# Side-chain replacements in a minibinder against a Bacillaceae core-binding domain

A phenylalanine supplied the only aromatic ring of a largely helical site, where aliphatic side chains lay among lysines and arginines. The site belonged to a core-binding (CB) domain-containing protein from Bacillaceae, and the binder was a 63-residue minibinder. Every structure and binding outcome here was computed, and none was measured.

Target sequence: MLLEDILEEYDYYCISKRFTRKTLINKRQELKQFKRFMTEKRGIVELESITTHDIKAYMRYKQKSGLKPQSIVSMLKMIRAFFLGVKKRNVSKKI

Starting binder sequence: SEEEKEAIVEEGMKIKKNGSDEIFKVLDDNGLSLLEKLDIGIEIAEETIVKRDKVYEKMDEVE

Folding the sequences together gives this model.
């Protein structure tokens, strides 16, 4: 599953949750930074190719940029949502 | 005092560092799936924020 496809669906999900404009801008920035890091610095284009090592590298990269503790929670939750999104899309597509 | 304020800041920084170290330890745990690592990592990060906030409540008492 391509990162572009999953991250695009996450963007639509965020819009549907009726977050404030400021929150949407922040989530789009977070998404963009993650995708860019994985594709440009790690050479990754598929979600299934992301390993623990890549997540550790992303955390270190963000920490060097002055990432605050609240932003660590947001980042980890976003990453978790990517891996869960495939299952939720495929589960109970009834009615 | 200024010394008390500096001690509170140092304690907060230590809590942040310890929380980060714990998350990296969980990420290195070969007995956990990636989703389990992320679940536990989020819990550690949330607990770190709570601990830090309690330490910073002391700052209000100094001022």
């Amino acid at each position: 599953m391509l990162l572009e496809d999953i991250l695009e669906e996450y963007d639509y999900y965020c819009i549907s949750k009726r977050f404030t404009r400021k929150t949407l801008i922040n989530k789009r920035q977070e998404l963009k930074q993650f995708k860019r890091f994985m594709t440009e610095k790690r050479g990754i284009v598929e979600l299934e190719s992301i390993t623990t090592h890549d997540i550790k590298a992303y955390m270190r990269y963000k920490q060097k940029s002055g990432l605050k503790p609240q932003s660590i929670v947001s980042m980890l939750k976003m990453i978790r949502a990517f891996f869960l999104g495939v299952k939720k899309r495929n589960v109970s597509k009834k009615i | 005092s200024e010394e008390e304020k500096e001690a509170i800041v140092e304690e907060g920084m230590k809590i942040k560092k310890n929380g980060s170290d714990e998350i990296f330890k969980v990420l290195d745990d070969n007995g956990l799936s990636l989703l389990e690592k992320l679940d536990i990592g989020i819990e550690i990060a949330e607990e770190t924020i709570v601990k830090r906030d309690k330490v910073y409540e002391k700052m209000d008492e100094v001022e």

Binder helix 1 initially lay against target K56, M59 and Q63, while helix 2 ran from target F83 to P69. Each mutant was made from the best design so far, called the reference, and compared with it. Replacements always refer to the binder.

1. Computed for I23V, L35Q and I42D: much weaker binding. In helix 1, V23 traded target M59 for I72 and L76. In helix 2, Q35 only grazed target L84 and K87, while D42 formed salt bridges to target K77 and R80 but gave up packing on L76. The new charge pairs apparently could not repay the lost nonpolar contact.

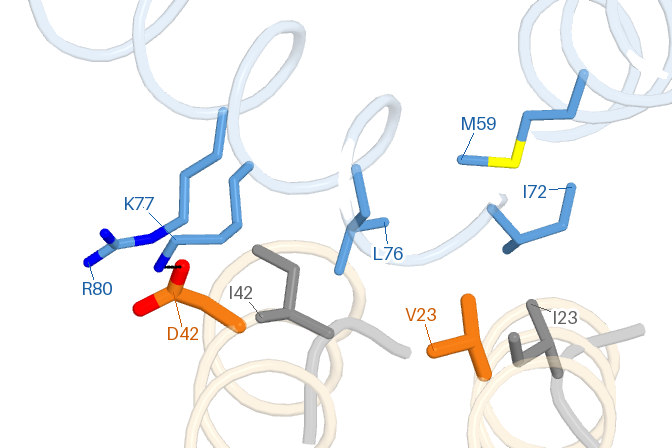
Binder replacements I42D and I23V near target M59, I72, L76, K77 and R80, with old side chains gray, new ones orange and target residues blue. In every panel, a dashed line is a polar contact in that particular model; a bond that most other predictions lack is treated as absent in the text.

2. From what the model said, D28Q with K37N likely diminished binding greatly. The mutant could not be placed reliably. Binder D28 had formed a salt bridge with target K56, and binder K37 a hydrogen bond with target T52. Neutral amides may have been unable to maintain these links.

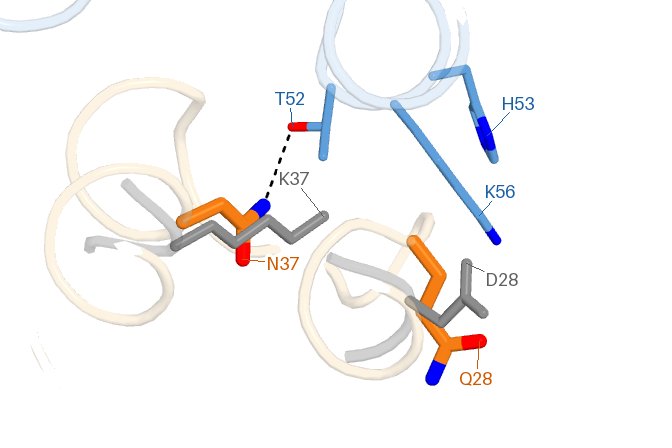
K37N and D28Q beside target T52, H53 and K56.

3. Following F24D and G41M, predicted binding was enhanced. Binder F24 had covered target K56, M59, R60 and Q63; D24 instead took over the K56 salt bridge from binder D28. In helix 2, G41 had scarcely reached target L76, whereas M41 packed against target K56, M59 and L76. Methionine plausibly filled space that glycine left empty, though neither replacement was tested alone. This mutant became the reference.

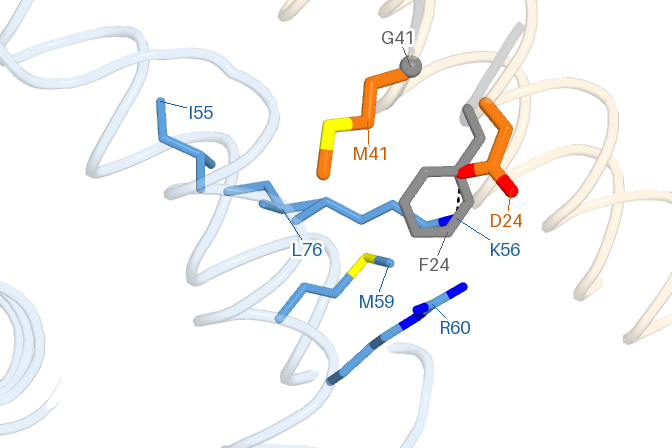
F24D and G41M near target K56, M59, R60 and L76, with the old binder laid onto the new pose.

4. Computed for L35Y, E46S and I49V: much weaker binding. All lay in helix 2. Y35 kept contact with target F83, L84 and K87 but lost I95. S46 gave up the salt bridge to target K77 and most contact with V73, and V49 retained target P69 but not Q70. These losses may have added up.

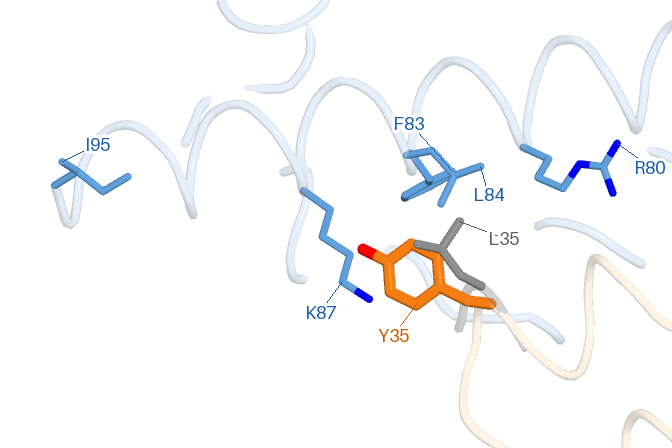
L35Y among target F83, L84, K87 and I95.

5. According to the model, D24Y with I49A likely diminished binding greatly. Y24 exchanged the salt bridge to target K56 for packing on K56, R60 and Q63 and a hydrogen bond to Q63. A49 lost target P69 and hardly met Q70. A more extensive contact at binder position 24 thus did not guarantee a better prediction.

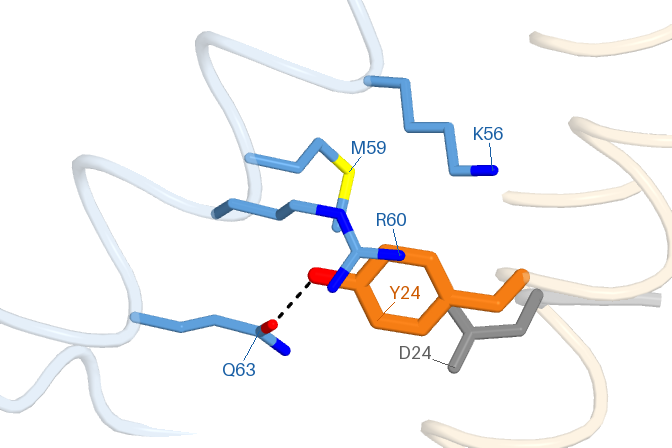
D24Y near target K56, R60 and Q63, with the old binder laid onto the new pose.

6. Following D39S, I49A and R52W, predicted binding was enhanced. S39 replaced a salt bridge to target R80 with a hydrogen bond. A49 this time kept contact with target P69 and Q70. Binder R52 had lacked a steady partner, but W52 packed on target P69. Proline offers a good surface for an aromatic ring, which may explain why alanine was tolerated nearby. All three were carried into the new reference.

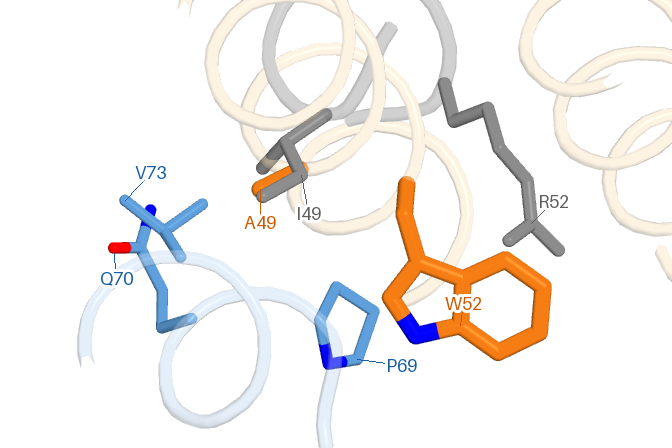
I49A and R52W beside target P69, Q70 and V73.

7. Computed for L27H, S33T and K37H: much weaker binding. Binder L27 had rested on target T52, H53 and K56, and H27 held none of them steadily. H37 still touched target T52, and binder loop position 33 had no steady contact before or after. Losing the leucine was the likeliest cause.

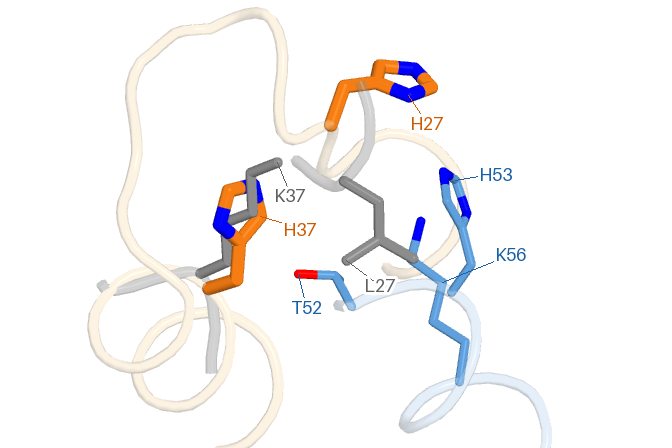
L27H and K37H near target T52, H53 and K56.

8. From what the model said, L27G, L34H and E46N likely diminished binding greatly. G27 left target T52 and K56 almost uncovered. H34 stayed on target F83 and traded T52 for T51 and I55, bringing a polar ring to largely nonpolar surroundings. N46 kept target V73 but lacked the charge to pair with K77.

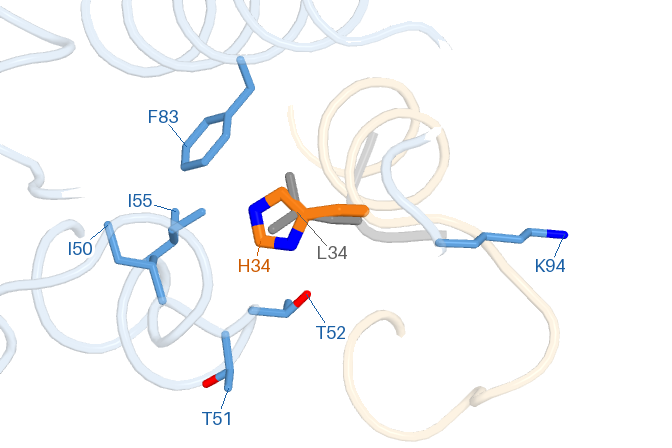
L34H near target T51, T52, I55 and F83.

9. Following I23Q and L27N, predicted binding was sharply reduced. No dependable pose emerged. Binder I23 and L27 had together covered target T52, H53, K56 and M59. Amides probably suited this patch poorly, since burying them costs hydrogen bonds to water.

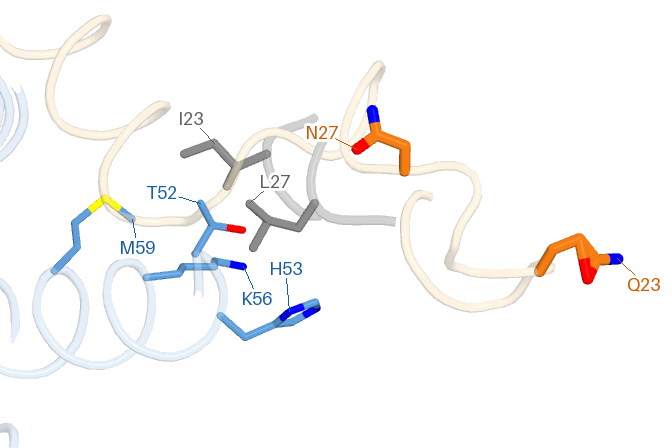
L27N and I23Q near target T52, H53, K56 and M59, with the mutant laid onto the reference pose.

10. Computed for L35R and L38F: weaker binding. R35 kept target L84 but lost F83 and K87, perhaps because its charge was unwelcome near the lysine. F38 retained target I79 and R80 and exchanged I55 for F83, while binder S39 lost its hydrogen bond to R80.

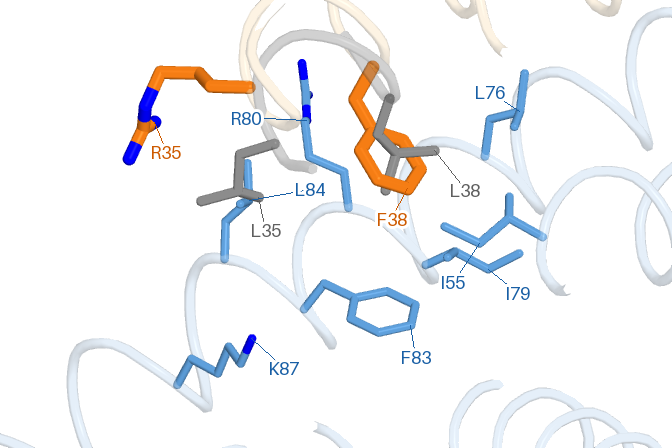
L38F and L35R among target I55, I79, R80, F83, L84 and K87.

11. According to the model, L35Y with M41I likely diminished binding. Y35 shifted from target F83 and K87 toward R80, keeping L84. I41 touched target L76 instead of K56, and binder L27 slipped off target T52. The shorter, branched isoleucine may have lacked methionine's reach.

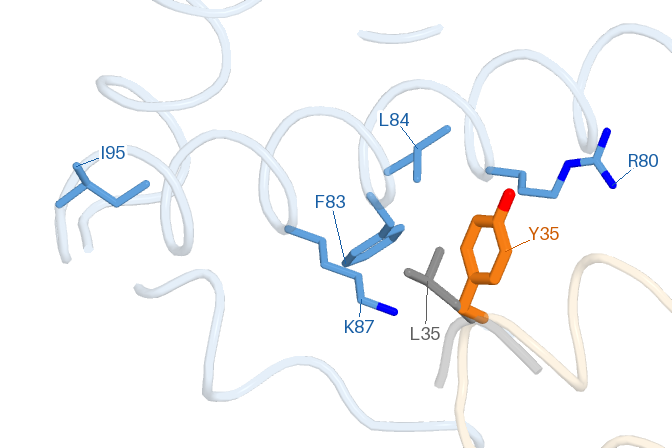
L35Y beside target R80, F83, L84 and K87.

12. Following D24Y and M41R, predicted binding was sharply reduced. Y24 lost the salt bridge to target K56 and found no steady partner. R41 hydrogen-bonded to target T52 but put a positive charge beside K56. Binder I23 and L27 also lost packing, suggesting that helix 1 had been disturbed.

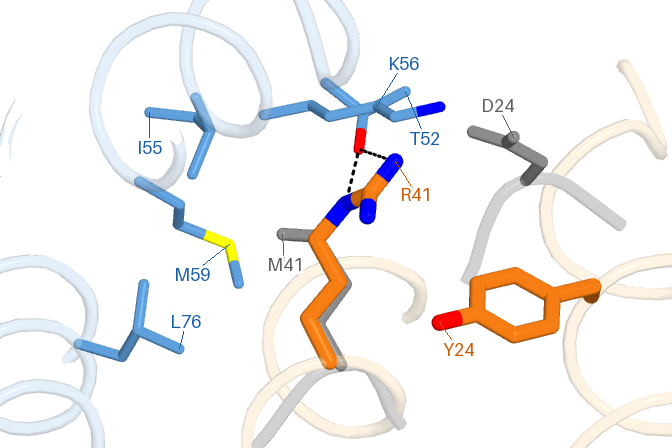
M41R and D24Y near target T52, K56 and M59.

13. Computed for L34K, L38N and A49M: much weaker binding. The model found no convincing arrangement. Binder L34 had contacted target T52 and F83, and binder L38 target I55, I79 and R80. Making both polar probably mattered more than enlarging A49 beside target P69 and Q70.

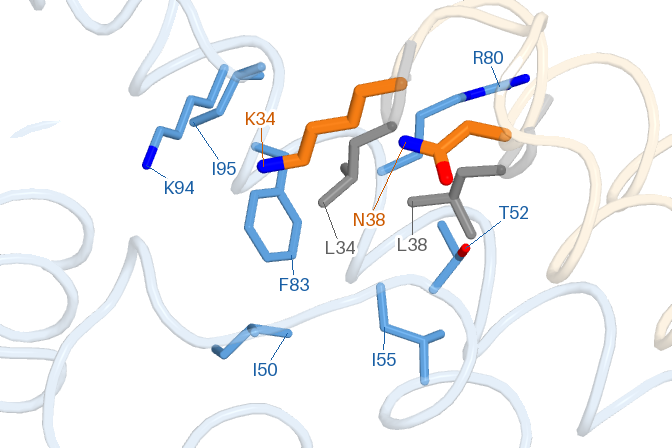
L38N and L34K near target T52, I55, R80 and F83, with the mutant laid onto the reference pose.

14. From what the model said, K37L with A45M likely had little effect on binding. L37 added target I55 and K56 to the existing T52 contact. Binder A45 had only brushed target V73 and L76, whereas M45 packed on P69, I72 and L76. The contacts did not explain why this brought no gain, and the reference was retained.

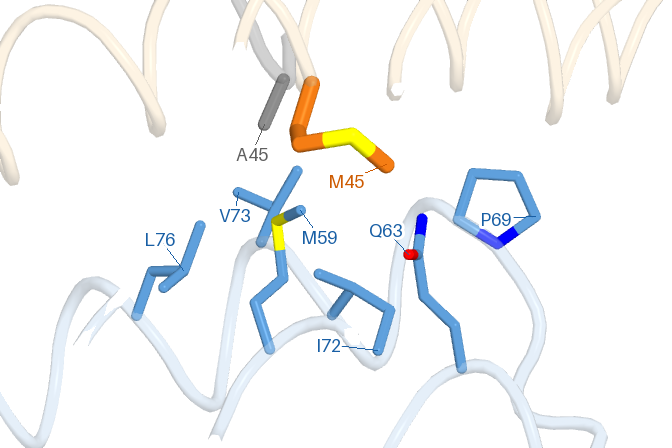
A45M near target P69, I72, V73 and L76.

15. Following L27Y and L38Y, predicted binding was sharply reduced. The complex could not be modelled with confidence. One leucine had sat against target T52, H53 and K56, the other against target I55, I79 and R80. Tyrosine may have been too bulky or too polar for either site.

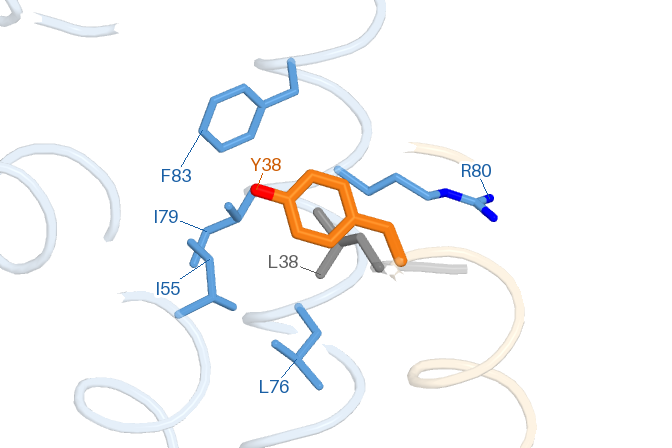
L38Y beside target I55, I79 and R80.

16. Computed for E2D, K5R and E63N: tighter binding. The first two lay early in helix 1 and the last at the binder's C terminus. None touched the target steadily before or after, so the contacts offered no explanation. This mutant became the reference.

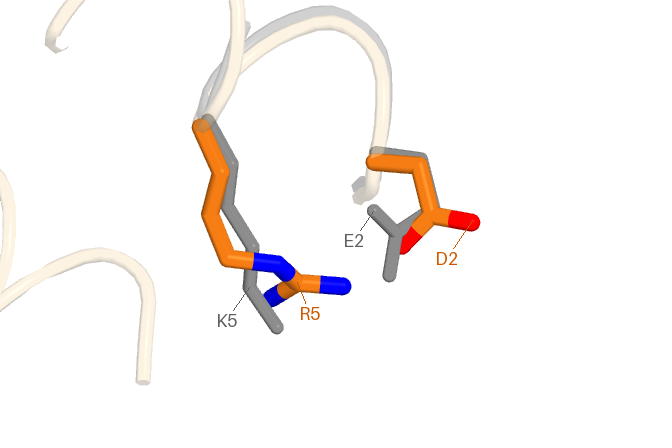
E2D and K5R, with the old binder laid onto the new pose and no target residue close enough to be drawn.

17. According to the model, L27I with S39H likely left binding about the same. I27 kept target T52 and K56 and exchanged I55 for H53, suggesting that a similar aliphatic side chain could serve here. H39 lost the hydrogen bond to target R80. The reference was kept.

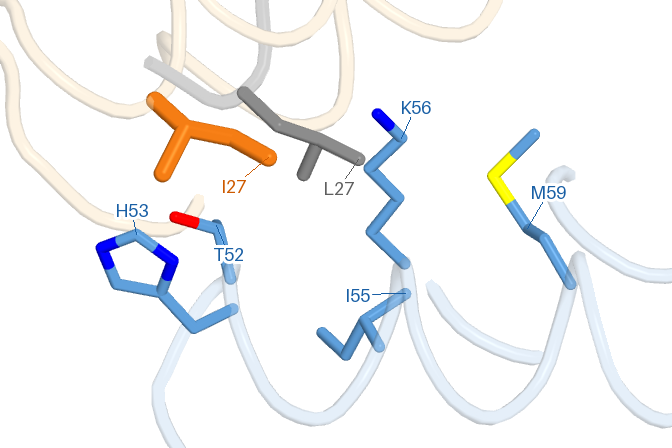
L27I near target T52, H53, I55 and K56.

18. Following A45Y and A49M, predicted binding was reduced. Y45 reached beyond target V73 to M59, P69 and I72, and M49 beyond target P69 to Q70 and V73. However, binder K16, S20 and I23 lost their contacts with target P69, Q63 and M59, respectively. The added bulk on helix 2 may have displaced helix 1.

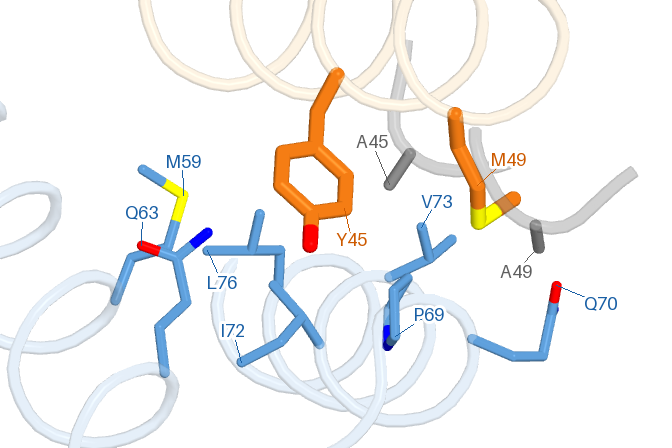
A45Y and A49M near target M59, P69, Q70, I72 and V73.

The best design was mutant 16, which carried E2D, K5R, F24D, D39S, G41M, I49A, R52W and E63N. Its interface was modelled with confidence, and its predicted binding was far better than that of the starting binder.

Final binder sequence: SDEEREAIVEEGMKIKKNGSDEIDKVLDDNGLSLLEKLSIMIEIAEETAVKWDKVYEKMDEVN

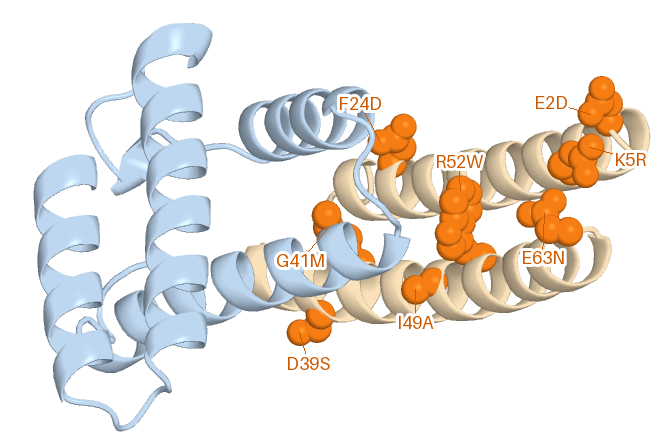
The final complex, with the target pale blue, the binder pale orange and side chains that differ from the start as orange spheres.

For this target, the predictions favored an aliphatic core. It comprised binder I23 and M41 against target M59, leucine or isoleucine at binder position 27 against target T52 and K56, binder L34 and L35 around target F83, and binder L38 and I42 along target L76 to R80. Near target P69, they favored binder W52 alongside alanines at 45 and 49, although methionine at 45 was tolerated.

Polar links accompanied this core: binder D28 to target K56, binder E46 to target K77, and binder S20 to target Q63. The hydrogen bonds from binder K37 and S39 appeared replaceable. Aspartate at binder position 24 fared better than aromatics, despite having no steady contact in the final model. The predictions argued against polar or charged residues in the core, glycine at 27, and aromatic rings at binder positions 24, 27, 35, 38 and 45. Because replacements always came in groups, these preferences remained inferences.